The target is a toxin from an unclassified Sulfuricurvum, possibly just one domain of it.

Target sequence: MYRWNEDKNSILKATRGYSFEDAVEVLSKEGVVDHYKHPLSDKYPNQYIYVISLGGYIHYIPYVRDGDSIFLKNIIPSRKLHKHYRGNES

Starting nanobody, numbered sequentially along the chain: EVQLVESGGGLVQAGGSLRLSCAASGSTSNLLLQRWYRQAPGKQRELVASIRDLGITNYVDSVKGRFTISRDNAENTLYLQMNSLKPEDTAVYYCWDRDGTYLGPSYWGQGTQVTVSS

Computed backbone of the complex, before any changes:
């Protein structure tokens, strides 16, 4: 079960034109490009990252586990990860 | 470094079943995302199934309801149970593991042949 902060979701809709619901749709259809522990593990020891493609661009989603639930914290576009996973394509 | 070895392939009649295994050895403590791929003659390698954190699984539509991905973390082994096999499932099957670290490497097995006869 996926959960998130609804105020953050409203900001994403207003500023970027997508939402956590859009991300969950991608996650449910095997849209996971990569999946790893947060690279700043000293600061964020319990955080993990999903990497997905939204609208043809690579985004990463920091999350935490809560039992059988996944709390999604944000959806962040990344030029660095886009170059890594897609090269200079679109 | 991780090494992956597939087993369980072979020749089977249509409608039959096979269970593929992928044993992982080496530095396996961060395996969060694991997949099975397959490559039929003259085709590109395609995703078949994946398993990720919390045991969440996904399948390509053509195998849904017939194939089951699972893993045994104590044995560092990934499985693909293939039921109701069809001739179009004929391919070399590869396991794939992703190091669960930022920009870490991915690993491929050597592949195991599955041949489904009519």

Every structure and binding effect here is a computer prediction rather than a measurement.

## Candidate 1: CDR2 and CDR3

Problem: The binder's Arg52 hydrogen-bonds to target Tyr2, its Asp53 to target Tyr63 and Arg65, and its Tyr102 to target Lys80. What happens when R52I/D53I/Y102F makes all three nonpolar?

Solution: Predicted binding is about the same, so the start remains the running best. Those polar links vanish, but Ile53 lies against target His35, Tyr48 and Arg65, and CDR1 gains hydrogen bonds. Gains may offset losses.

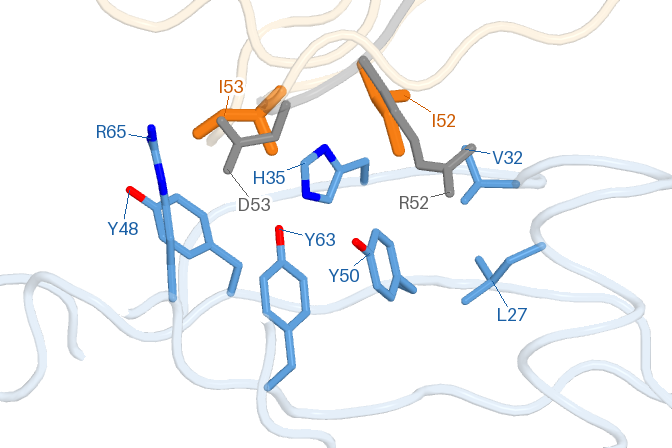
R52I and D53I near target Val32, His35, Tyr50 and Arg65, with old side chains gray, new ones orange and target residues blue. Dashes in these pictures mark polar contacts in a single prediction; the text counts only contacts that most of the models share.

## Candidate 2: position 102

Problem: Besides bonding to Lys80, binder Tyr102 rests on target Tyr36, Pro39 and Leu81. How does Y102R fare?

Solution: The complex is predicted to be about as stable, and the change is dropped. Arginine still reaches Tyr36 and Pro39, which may make up for placing a positive charge near Lys80.

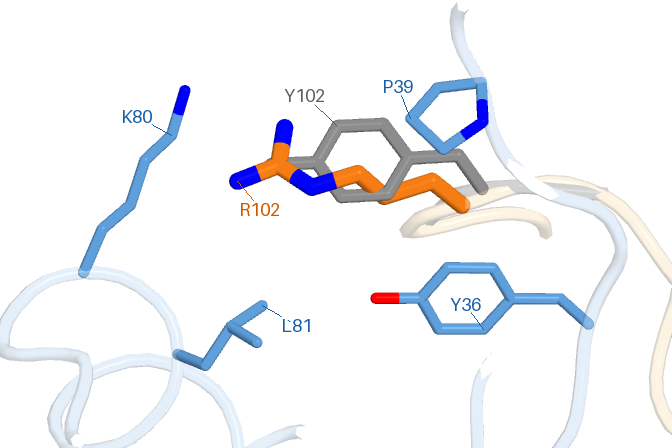
Y102R with target Tyr36, Pro39, Lys80 and Leu81.

## Candidate 3: position 98

Problem: Binder Arg98 forms a salt bridge with target Asp34. Does R98K, which keeps the charge, make a difference?

Solution: This candidate is a better predicted binder and becomes the running best. Lysine keeps the bridge, while binder Leu32 gains contact with target His35 and binder Arg52 pairs with target Glu30. The benefit may come from these adjustments elsewhere.

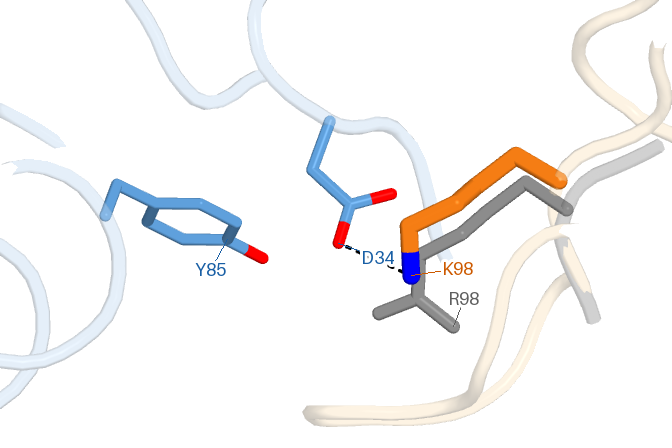
R98K with target Asp34 and Tyr85.

## Candidate 4: position 103

Problem: Binder Leu103 leans on target His84, in a helix. What does shortening it with L103A do?

Solution: The change is predicted to destabilize the complex and is discarded. Alanine still meets His84, but probably covers less of its ring.

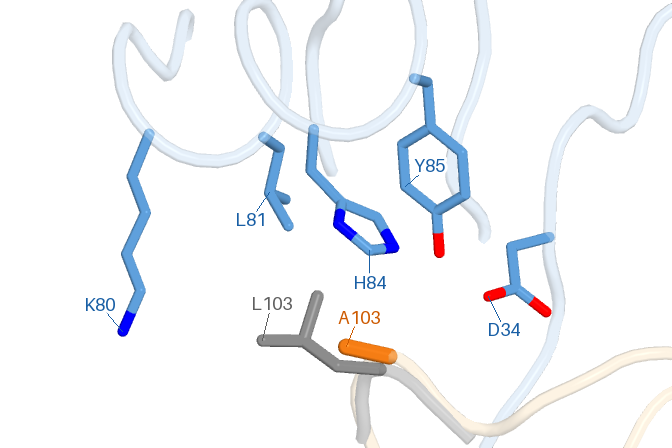
L103A with target Lys80, Leu81, His84 and Tyr85.

## Candidate 5: position 32

Problem: In CDR1, Leu32 sits against target His35, Tyr36 and Tyr48. What follows when L32D puts a charge there?

Solution: The result is a better predicted binder and the new running best. Asp32 only grazes His35, so its own contacts do not explain the gain. Rearrangement may: binder Leu31 now meets target Tyr48, Leu33 meets target Val32, and Arg35 bonds to the backbone of target Val33, although bonds to target Glu30 are lost.

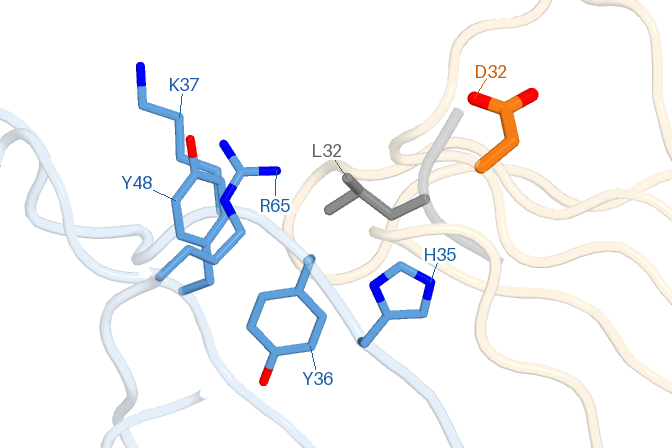
L32D with target His35, Tyr36 and Tyr48.

## Candidate 6: position 52

Problem: Binder Arg52 hydrogen-bonds to target Tyr2 and lies along Val32, His35 and Tyr50. What does R52I do alone?

Solution: Predicted stability hardly moves, and the running best stands. Isoleucine keeps the packing without the Tyr2 bond, suggesting that nonpolar contact is enough here. Binder Asp53 also loses its bond to target Tyr63.

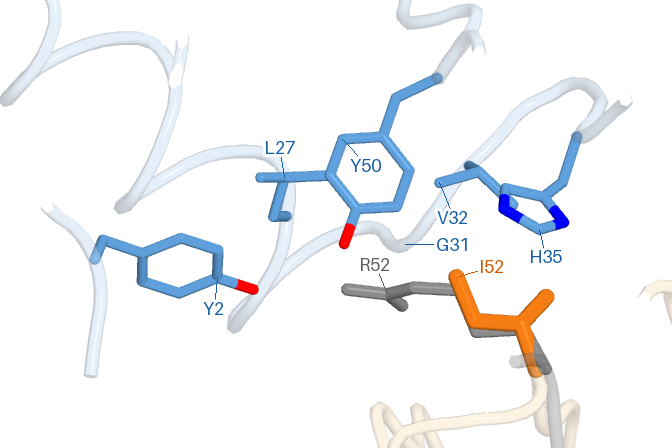
R52I with target Tyr2, Val32, His35 and Tyr50.

## Candidate 7: position 53

Problem: Binder Asp53 touches target His35 and hydrogen-bonds to Tyr63. How does the loop respond to D53P?

Solution: This is a far poorer predicted binder, and it is set aside. Proline keeps only the His35 contact. Since candidates 1 and 6 tolerate losing the Tyr63 bond, the likelier cause is proline's rigid backbone distorting CDR2.

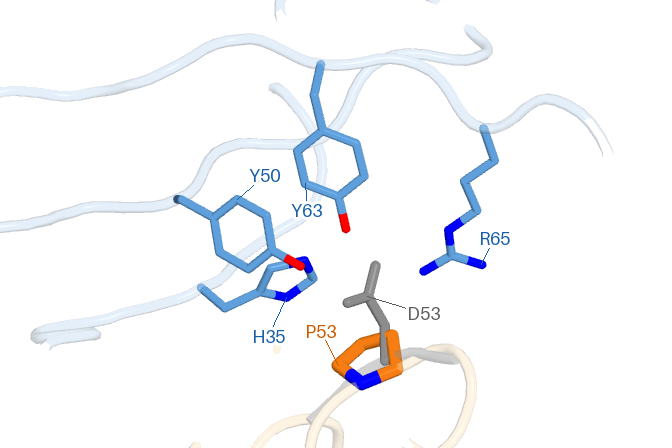
D53P with target His35, Tyr50, Tyr63 and Arg65.

## Candidate 8: CDR1 and CDR3

Problem: In the binder, Asp32 brushes target His35, Gly100 bonds backbone to backbone with target Lys37, and Leu103 contacts target His84. What is the effect of D32S/G100Q/L103H?

Solution: Together they are predicted to destabilize the complex, so none is kept. Each position retains its contact, but others slip, including binder Leu31 with target Tyr48 and binder Tyr102 with target Lys80. No single change can be blamed.

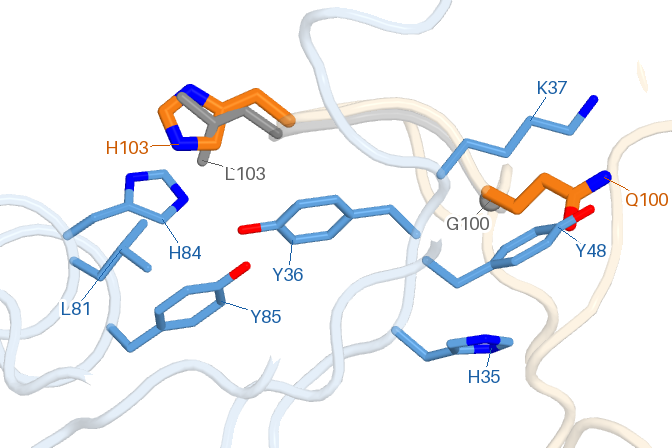
G100Q and L103H with target Tyr36, Lys37, Leu81 and His84.

## Candidate 9: position 102

Problem: Binder Tyr102 spans target Tyr36 and Pro39 and bonds to Lys80. What about the smaller, branched side chain of Y102V?

Solution: The candidate is a much poorer predicted binder and is dropped. It yields no reliable binding arrangement, so its contacts cannot be read. Given that arginine is tolerated, valine may simply lack the reach.

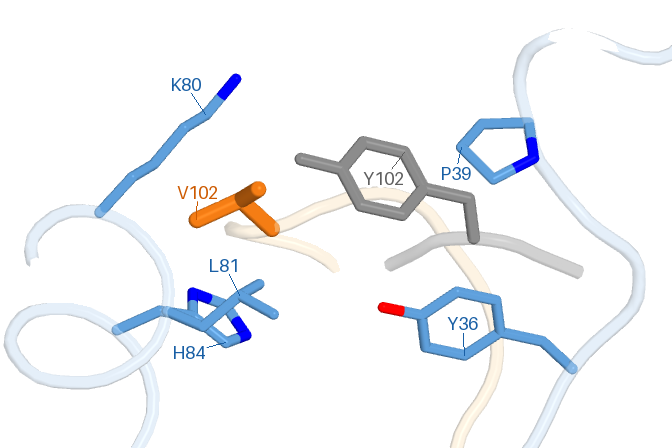
Y102V laid onto the earlier design's pose, with target Tyr36, Pro39 and Lys80.

## Candidate 10: all three loops

Problem: Binder Asp32 skims target His35, Arg52 touches target Tyr2, Val32, His35 and Tyr50, and Ser106 has no lasting partner. What does D32L/R52I/S106A do?

Solution: The combination is predicted to stabilize the complex and becomes the running best. Leu32 again meets target His35, Tyr36 and Tyr48, and makes a backbone hydrogen bond with His35. Ile52 rests on His35 and Tyr50, binder Asp53 forms a salt bridge with target Arg65, and Ala106 has no steady contact.

R52I alone was neutral and removing Leu32 earlier helped, so the effects may depend on context. The credit cannot be divided.

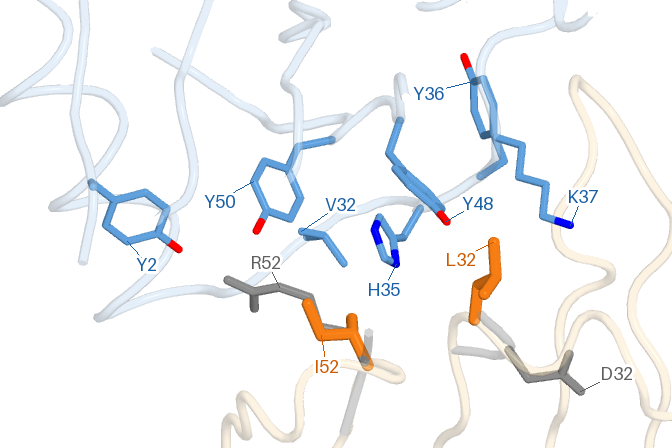
R52I and D32L with target His35, Tyr36, Tyr48 and Tyr50.

## Candidate 11: position 31

Problem: Binder Leu31 now makes no persistent target contact. What does a ring do here, in L31F?

Solution: Predicted binding is essentially unchanged, and leucine stays. Phenylalanine finds no stable partner either, so its extra surface probably goes unused.

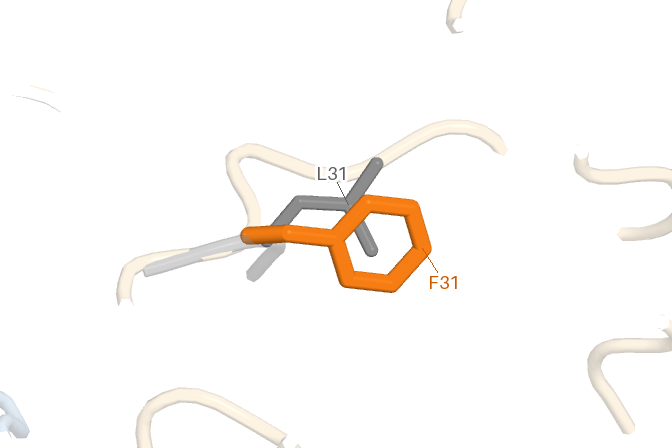
L31F, with no target residue close enough to draw.

## Candidate 12: position 58

Problem: Binder Asn58 hydrogen-bonds to the backbone of target Leu27 and Ser28 and lies against Glu30 and Gly31. What happens with N58G?

Solution: Glycine gives a poorer predicted binder and is not adopted. The bonds disappear and only faint contact with Glu30 and Gly31 remains. Lost packing and a looser backbone may both contribute.

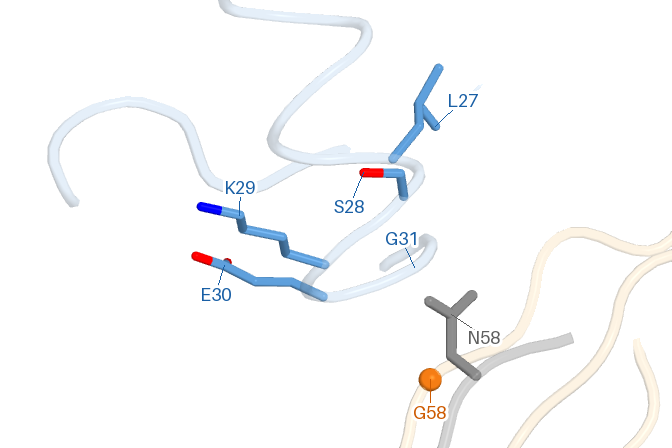
N58G with target Leu27, Ser28, Glu30 and Gly31.

## Candidate 13: position 28

Problem: Binder Thr28 has no consistent contact with the toxin. Does T28I matter?

Solution: The predicted complex is about as stable as before, so threonine stays. Isoleucine also remains away from the target, which likely explains the indifference.

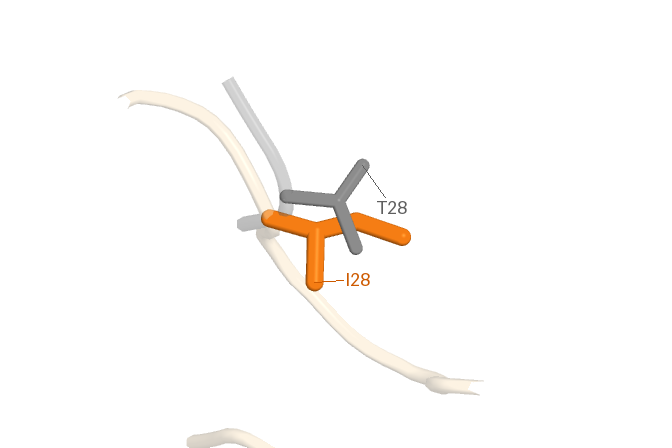
T28I, with no target residue close enough to draw.

## Candidate 14: position 102

Problem: Binder Tyr102 covers target Tyr36 and Pro39 and hydrogen-bonds to Lys80. What does removing its hydroxyl with Y102F do?

Solution: This is a comparable predicted binder, and the running best is retained. The ring keeps Tyr36 and Pro39 and adds Leu81. Coverage of this patch seems to matter more than the Lys80 bond.

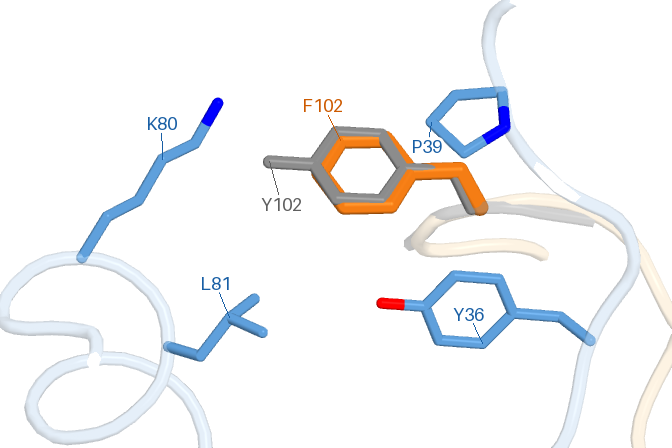
Y102F with target Tyr36, Pro39, Lys80 and Leu81.

## Candidate 15: position 58

Problem: Binder Asn58 both bonds to the target backbone and contacts Glu30 and Gly31. How does N58M compare?

Solution: Predicted stability stays level, and asparagine remains. Methionine gives up the bonds but, unlike glycine, sits well against Glu30 and Gly31. Packing can apparently stand in for the polar links.

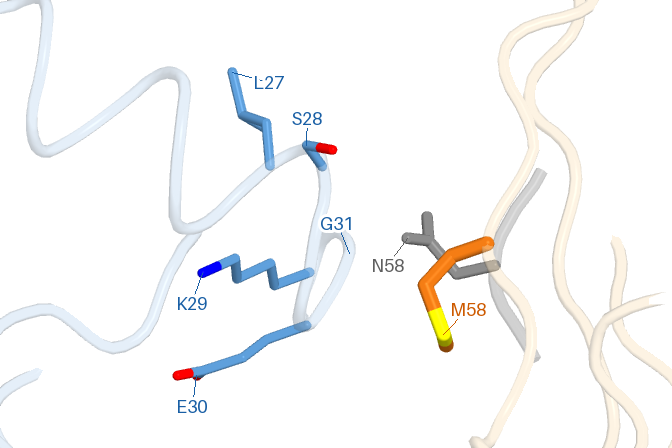
N58M with target Leu27, Ser28, Glu30 and Gly31.

## Candidate 16: positions 30, 58 and 103

Problem: Binder Asn30 bonds to target Lys37, Asn58 to the backbone of target Leu27 and Ser28, and Leu103 rests on target His84. What comes of N30Q/N58R/L103Q?

Solution: These changes are predicted to destabilize the complex and are left out. Gln30 only brushes Lys37 and Tyr48, Arg58 keeps just Glu30, and Gln103 leaves His84 for a faint touch on Lys80. All three sites lose contact, and any could contribute.

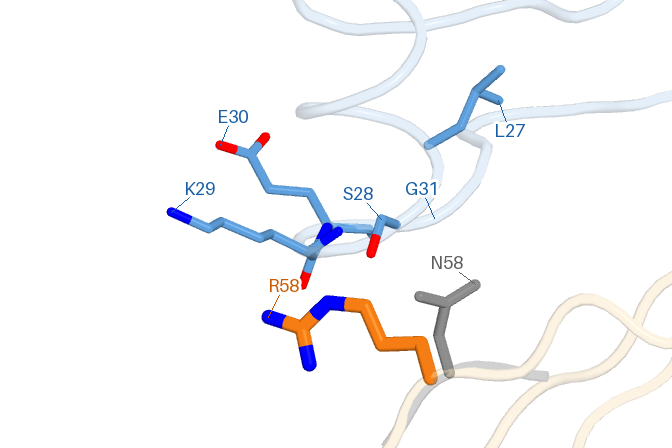
N58R with target Leu27, Ser28, Glu30 and Gly31.

## What the predictions favor

The overall best is candidate 10, a far better predicted binder than the start, from which it differs by R52I/R98K/S106A.

Final sequence: EVQLVESGGGLVQAGGSLRLSCAASGSTSNLLLQRWYRQAPGKQRELVASIIDLGITNYVDSVKGRFTISRDNAENTLYLQMNSLKPEDTAVYYCWDKDGTYLGPAYWGQGTQVTVSS

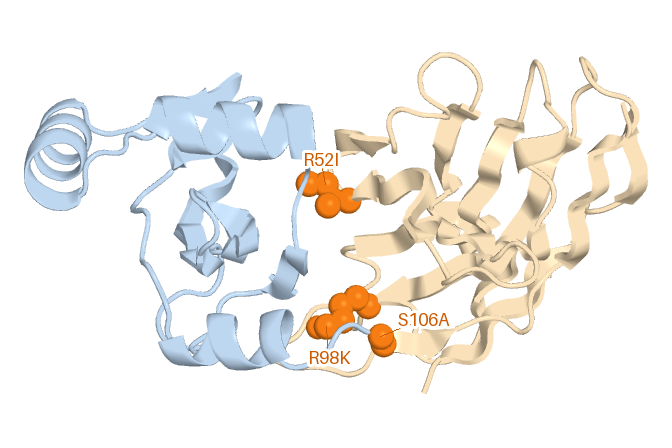
The final complex, with the target pale blue, the binder pale orange and side chains that differ from the start as orange spheres.

The modelled interface centers on the target strand from Val33 to Lys37. Binder Arg35, Leu32 and Gly100 hydrogen-bond to the target around this strand, Leu33 packs against it, and Asn30 bonds to Lys37. At binder position 98, the predictions favor lysine over arginine opposite target Asp34. Leu32 and Ile52 cover the target's His35 and nearby tyrosines, though aspartate at 32 and arginine at 52 also serve in other contexts. Binder Asp53 pairs with target Arg65, and Leu54 rests on target Ile70.

Toward the edges, the predictions favor enough side chain to cover the target: a ring or long chain at binder position 102 for Tyr36 and Pro39, leucine at 103 for His84, and asparagine or methionine at 58 for Glu30 and Gly31. They argue against proline at 53, glycine at 58, valine at 102 and alanine at 103. Extra hydrophobic bulk at 28 or 31 brings no predicted gain.